# Nanobody variants against HypC

Target, hydrogenase assembly protein HypC: MCLAVPMKVIEIDGNQAKVEMGGTMRTVGLDIIDPLPKVGDYVIVHAGFVINIIDEAEAQVILQDFQQMFGDDYEALI

Starting nanobody, numbered sequentially along the chain: QVQLQESGGGLVQAGGSLRLSCAASGTIFLITAAGWYRQAPGKERELVASITDGGITKYADSVKGRFTISRDNAKNTVYLQMNSLKPEDTAVYYCAVLALRSGSNPYIYKYWGQGTQVTVSS

Backbone model:
Amino acid sequence: MCLAVPMKVIEIDGNQAKVEMGGTMRTVGLDIIDPLPKVGDYVIVHAGFVINIIDEAEAQVILQDFQQMFGDDYEALI
Amino acid sequence: QVQLQESGGGLVQAGGSLRLSCAASGTIFLITAAGWYRQAPGKERELVASITDGGITKYADSVKGRFTISRDNAKNTVYLQMNSLKPEDTAVYYCAVLALRSGSNPYIYKYWGQGTQVTVSS
Repeated sequence: MCLAVPMKVIEIDGNQAKVEMGGTMRTVGLDIIDPLPKVGDYVIVHAGFVINIIDEAEAQVILQDFQQMFGDDYEALI
Repeated sequence: QVQLQESGGGLVQAGGSLRLSCAASGTIFLITAAGWYRQAPGKERELVASITDGGITKYADSVKGRFTISRDNAKNTVYLQMNSLKPEDTAVYYCAVLALRSGSNPYIYKYWGQGTQVTVSS
């Protein structure tokens, strides 16, 4: 996974989390983020790892920018 | 912080080709997505082509088969190769990027270039 998009944390299991965006789910690593996110947080993912935690409003702005560039099908590009 | 510089516009006869470049500079870790937009006089700005970090592309129907978006990550540069140009392609072309900035608090920002004029004569 190379695309750095906001995703929502659905589940945390040790040093991994399940995150989702528009129905697409991914398992990502938490090895390089401190403090750890919580379920319900939005996170920026790069190269399979969480690199930042952001709030919902920030996430929505970023996601709208992606949707503007790729249309309603942008979730298929994640 | 981050600046975008477009180049490669100009005057060209119908059927000709141009290659636009959009060079990003500043505190960038990576360009996560980029797009070329255009705005003709009296019209709204429209998306022409877009590309993800992973190389997935999207094109407006009016340019499919004629335009190719590409990127060179080592140079933080995005390109638009425009072939078989038509007078209706005449517009100011803008580069926009979604960039993950370098630093201790990574975040994704949208940046716009200043625009480059493309004029296609019949």

All structures and changes in binding here are computed predictions, unconfirmed by measurement.

## Round 1: Y107→N

The binder's Y107, in CDR3, rests against target I54, E58 and I62. Changing it to asparagine is predicted to strengthen binding, and the variant becomes the parent sequence. N107 only grazes those residues and target I44. A small polar side chain may suit this partly charged patch better than a bulky ring.

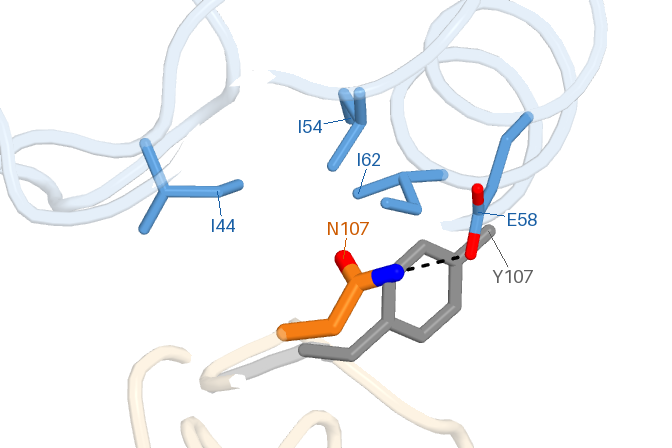
Y107→N beside target I44, I54, E58 and I62, with the old side chain gray, the new one orange and target residues blue. These views use one predicted model apiece and draw its polar contacts as dashes; some don't hold up in repeat predictions, and the text doesn't count them.

## Round 2: T32→V, I56→G, L98→I

T32 in CDR1 touches target A4 and F66, I56 in CDR2 meets target L77, and L98 in CDR3 lies against target D65, F66 and M69. Together the changes are predicted to weaken binding, so the parent sequence stays. V32 adds target L3 and I98 keeps the same partners, while G56 has no lasting contact. Losing that hydrophobic side chain may contribute, though its effect is not isolated.

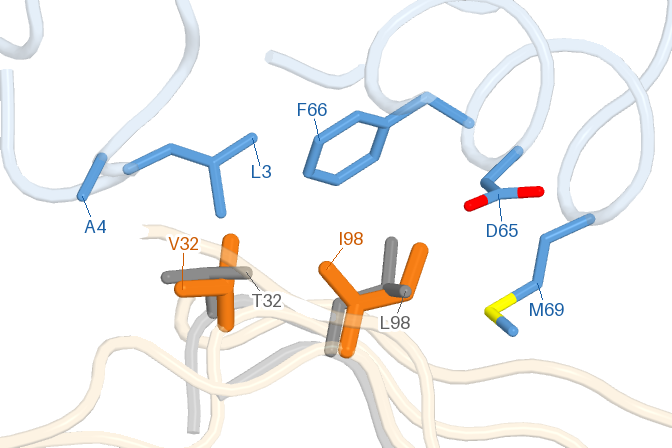
L98→I and T32→V with target L3, A4, D65, F66 and M69.

## Round 3: L100→I, P106→H, K110→Y

In CDR3, L100 touches target H46 and I51, and K110 forms a salt bridge with target D65. P106 sits against target I51 and N52, its backbone hydrogen-bonded to the latter. Predicted binding weakens sharply, and the set is dropped. The variant cannot be placed reliably on HypC. Losing proline's rigidity or lysine's charge could be responsible.

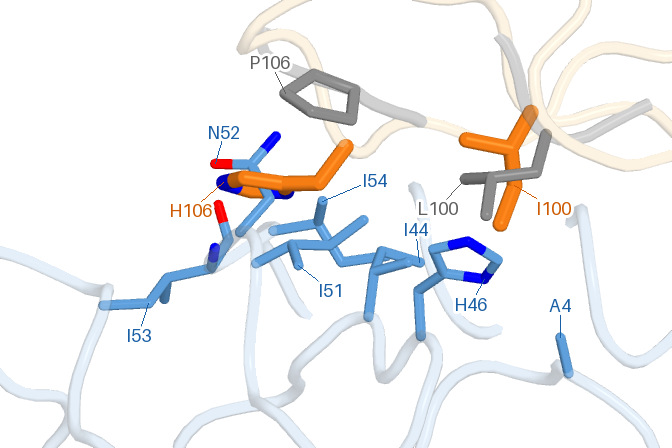
P106→H and L100→I, laid onto the parent's pose, with target A4, I44, H46, I51, N52, I53 and I54.

## Round 4: S50→N, I56→N, L98→D

S50 in CDR2 nestles against target M69 and F70 and hydrogen-bonds to the M69 backbone. I56 touches target L77, and L98 covers target D65, F66 and M69. This combination is predicted to weaken binding greatly and is discarded. No dependable complex emerges, but D98 would plausibly put a negative charge beside acidic D65 and two hydrophobic target side chains.

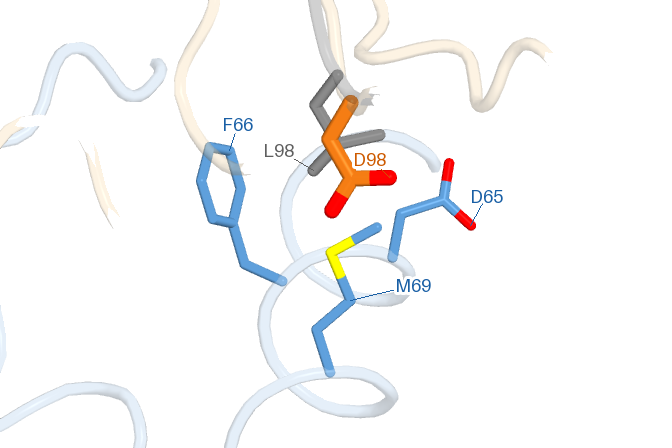
L98→D, laid onto the parent's pose, with target D65, F66 and M69.

## Round 5: Y109→G

Y109 in CDR3 has no persistent target contact. Removing its side chain is predicted to strengthen binding, so G109 enters the parent sequence. Glycine makes no steady contact either, leaving the gain unexplained by contacts. It may let the loop settle more easily.

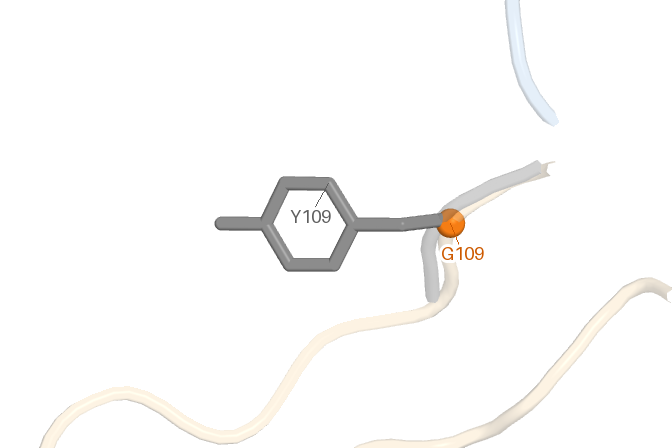
Y109→G, with no target residue near enough to draw.

## Round 6: T52→V

The binder's T52, in CDR2, lies against target L3 and F70. Valine is predicted to weaken binding greatly and is not kept. V52 retains both partners and adds target L77, while binder T32 and L100 lose their packing against target A4 and I44, respectively. The two side chains are similar in shape, which suggests that threonine's hydroxyl matters.

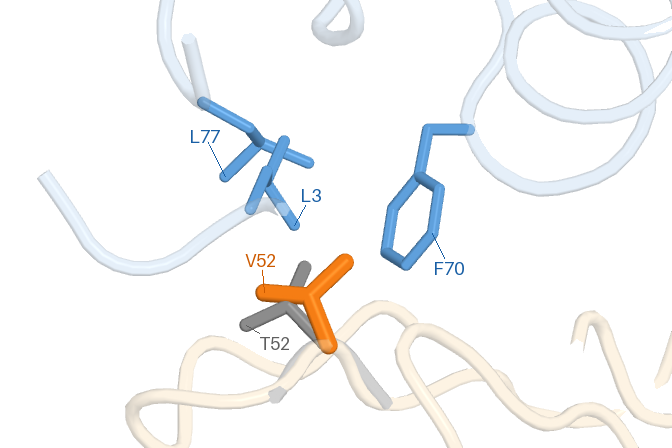
T52→V with target L3, F70 and L77.

## Round 7: F29→R, T32→N, T52→D

F29 in CDR1 contacts target H46 and I51, T32 meets target A4 and F66, and T52 meets target L3 and F70. The prediction is weaker binding, and the parent sequence stands. N32 gains a hydrogen bond to the target's A4 backbone, but R29 only brushes its partners and D52 trades target L3 for L77. Two new charges near largely hydrophobic surfaces may outweigh the gains.

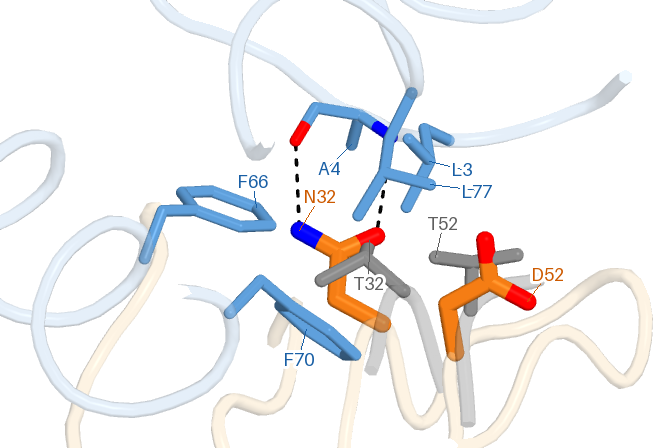
T32→N and T52→D with target L3, A4, F66, F70 and L77.

## Round 8: A96→Y

At the base of CDR3, A96 just reaches target M69. Tyrosine is predicted to weaken binding, so alanine stays. Y96 presses against M69 and hydrogen-bonds to target D65, but binder L98 loses D65 and binder K58 loses its bond to the target's F70 backbone. The ring may make its contacts by displacing others.

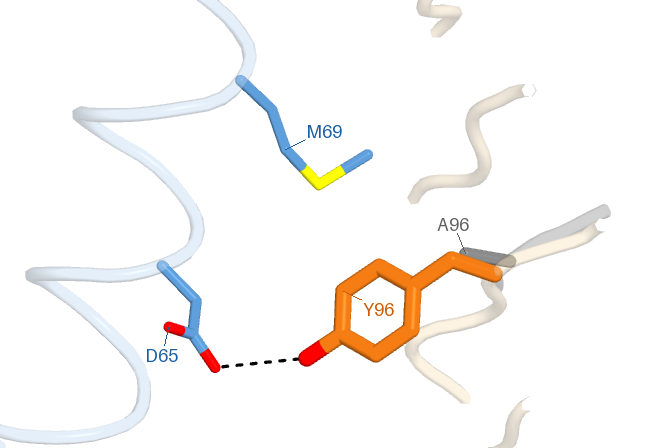
A96→Y with target D65 and M69.

## Round 9: L100→P

L100 now touches target I44, H46 and I51. With proline, predicted binding weakens markedly, and the change is dropped. No reliable bound arrangement is found. Proline restricts the backbone and removes its amide hydrogen, which could distort CDR3.

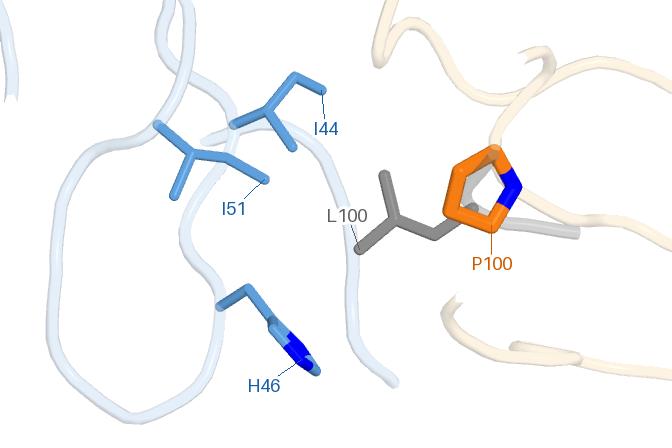
L100→P, laid onto the parent's pose, with target I44, H46 and I51.

## Round 10: I51→F

The binder's I51, in CDR2, makes only glancing contact with target F70. The change is predicted to weaken binding greatly and is rejected. F51 is just as peripheral, while neighboring S50 loses its packing against target M69. The larger side chain may disturb how CDR2 sits.

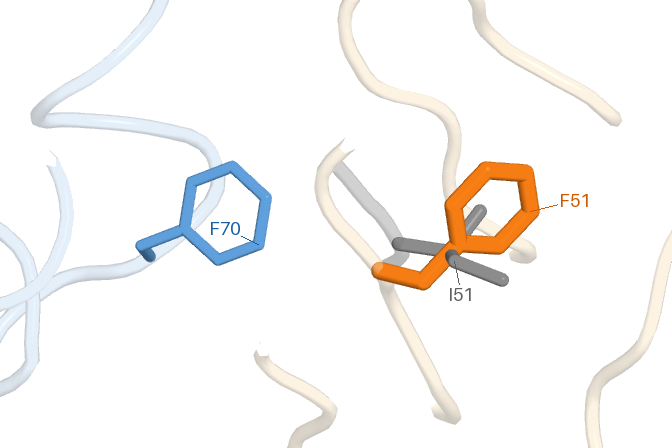
Binder I51→F with target F70.

## Round 11: F29→L, L100→I, N105→P

F29 and L100 both touch target H46 and I51, with L100 also reaching target I44. N105 in CDR3 hydrogen-bonds to target N52. The trio is predicted to strengthen binding and joins the parent sequence. On the target, H46 stays in contact with L29 and I44 with I100, while N52 now lies against P105. Binder T32 regains a hydrogen bond to the target's A4 backbone. Consecutive prolines may steady CDR3, but no single change can be credited.

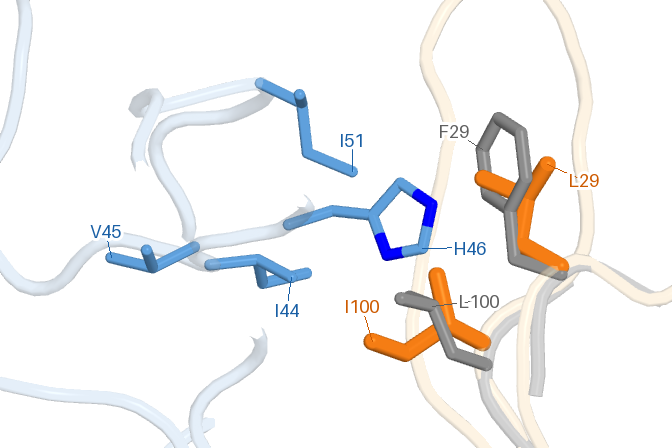
L100→I and F29→L with target I44, V45, H46 and I51.

## Round 12: G35→K, D53→N, G109→L

G35 in CDR1, D53 in CDR2 and G109 in CDR3 lightly brush target M69, C2 and I62, respectively. Much weaker binding is predicted, and none of the changes is kept. The variant has no trustworthy placement. Either glycine may occupy a site with little room for a side chain.

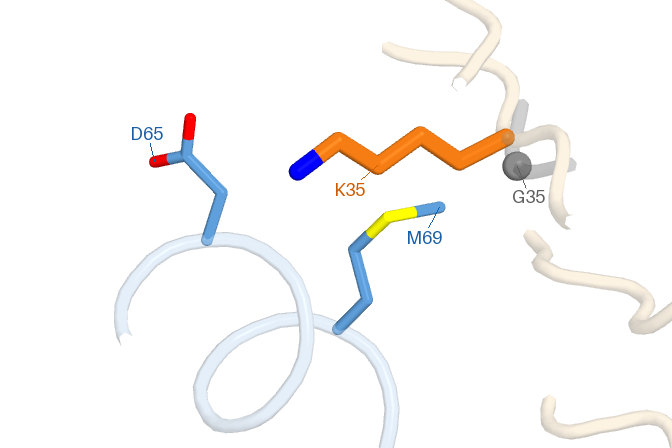
G35→K with target D65 and M69.

## Round 13: T32→N

T32 rests against target A4 and hydrogen-bonds to its backbone. Asparagine is predicted to weaken binding greatly, leaving the parent sequence unchanged. N32 preserves both interactions and adds target F66, but binder L29, L30 and T52 lose target H46, C2 and L77, respectively. The cost may lie in these surrounding shifts.

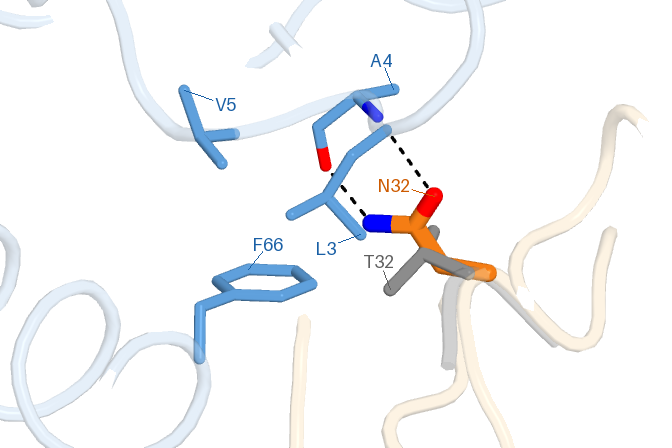
T32→N with target L3, A4, V5 and F66.

## Round 14: A34→L, K58→A, P105→G

A34 in CDR1 grazes target M69, and P105 lies against target N52. K58 in CDR2 touches target F70 and forms a salt bridge with target D73. Predicted binding weakens steeply, so the set is discarded. The complex cannot be modelled with confidence. Crowding at position 34, the lost salt bridge or a looser CDR3 could each contribute.

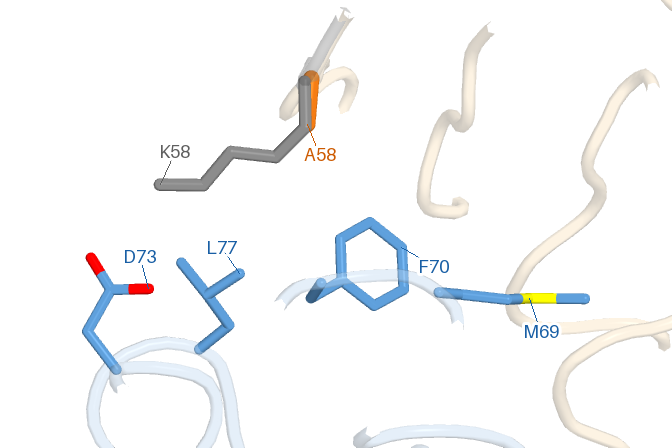
K58→A, laid onto the parent's pose, with target M69, F70, D73 and L77.

## Round 15: T32→N, K58→N, L98→I

T32 bonds to the target's A4 backbone, K58 engages target F70 and D73, and L98 covers target D65, F66 and M69. These changes are predicted to strengthen binding, and all are carried forward. N32 keeps the backbone bond and adds F66, N58 only skims M69 and F70, and I98 retains its partners. Binder I108 also gains target F66.

T32→N alone is unfavorable on the same parent sequence, so one or both companions appear to compensate, perhaps by adjusting the fit around F66.

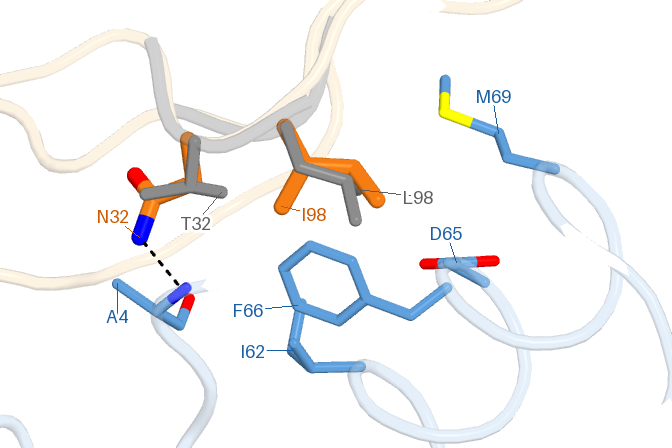
L98→I and T32→N with target A4, I62, D65, F66 and M69.

## Round 16: I98→L, P106→G, N107→Y

I98 contacts target D65, F66 and M69. P106 lies against target I51 and bonds through its backbone to target N52, while N107 hydrogen-bonds to target E58. The combination is predicted to weaken binding greatly and is not adopted. L98 keeps the same partners, G106 retains only the backbone bond, and Y107 loses the E58 bond. Binder I100 and I108 lose target I44 and F66, respectively, suggesting a less well seated CDR3.

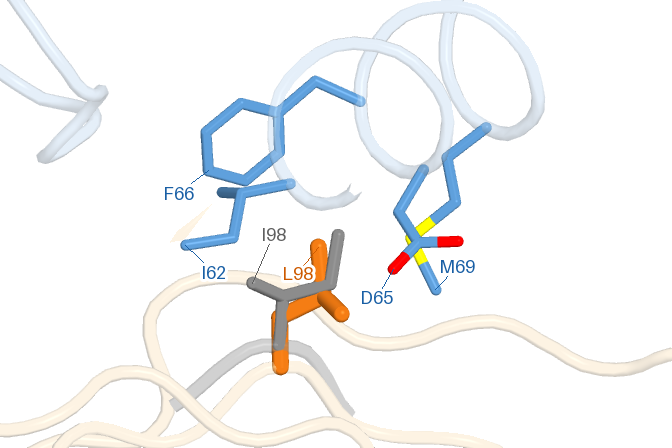
I98→L with target I62, D65, F66 and M69.

## What the predictions favor

The best design comes from round 15 and is predicted to bind far more strongly than the start. It carries F29→L, T32→N, K58→N, L98→I, L100→I, N105→P, Y107→N and Y109→G.

Its sequence: QVQLQESGGGLVQAGGSLRLSCAASGTILLINAAGWYRQAPGKERELVASITDGGITNYADSVKGRFTISRDNAKNTVYLQMNSLKPEDTAVYYCAVIAIRSGSPPNIGKYWGQGTQVTVSS

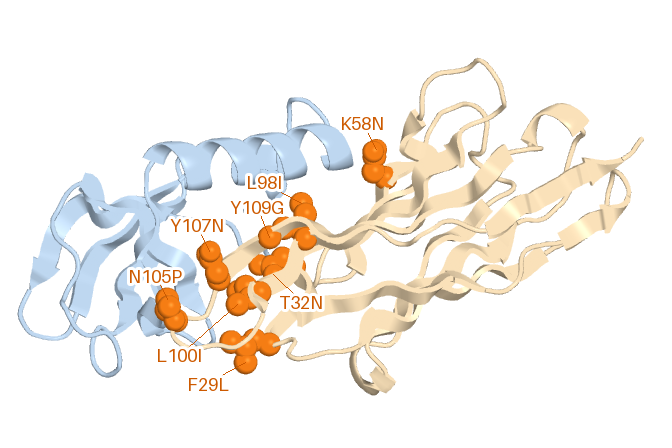
The whole final complex, with HypC pale blue, the binder pale orange and side chains that differ from the start as orange spheres.

The predictions favor compact, mostly hydrophobic side chains over the target's helical I62, F66, M69 and F70, supplied by binder A33, L47, I98 and I108. Small hydroxyl-bearing residues complete this face: binder S50 bonds to the target's M69 backbone, and T52 is preferred to valine beside target L3 and F70.

Along the target's strands, the favored design sets I100 against target I44 and a rigid P105–P106 pair against target I51 and N52. Polar anchors link binder N107 to target E58, K110 to target D65, and N32 to the target's A4 backbone, although N32 is favored only alongside N58 and I98.

The predictions argue against aromatic bulk at binder positions 51, 96, 107 and 109, and against proline at 100. Less certainly, because the changes come in groups, they also disfavor new charges beside the hydrophobic surface and replacing either proline at 105–106. An added contact seems to help only when the surrounding loops keep their fit.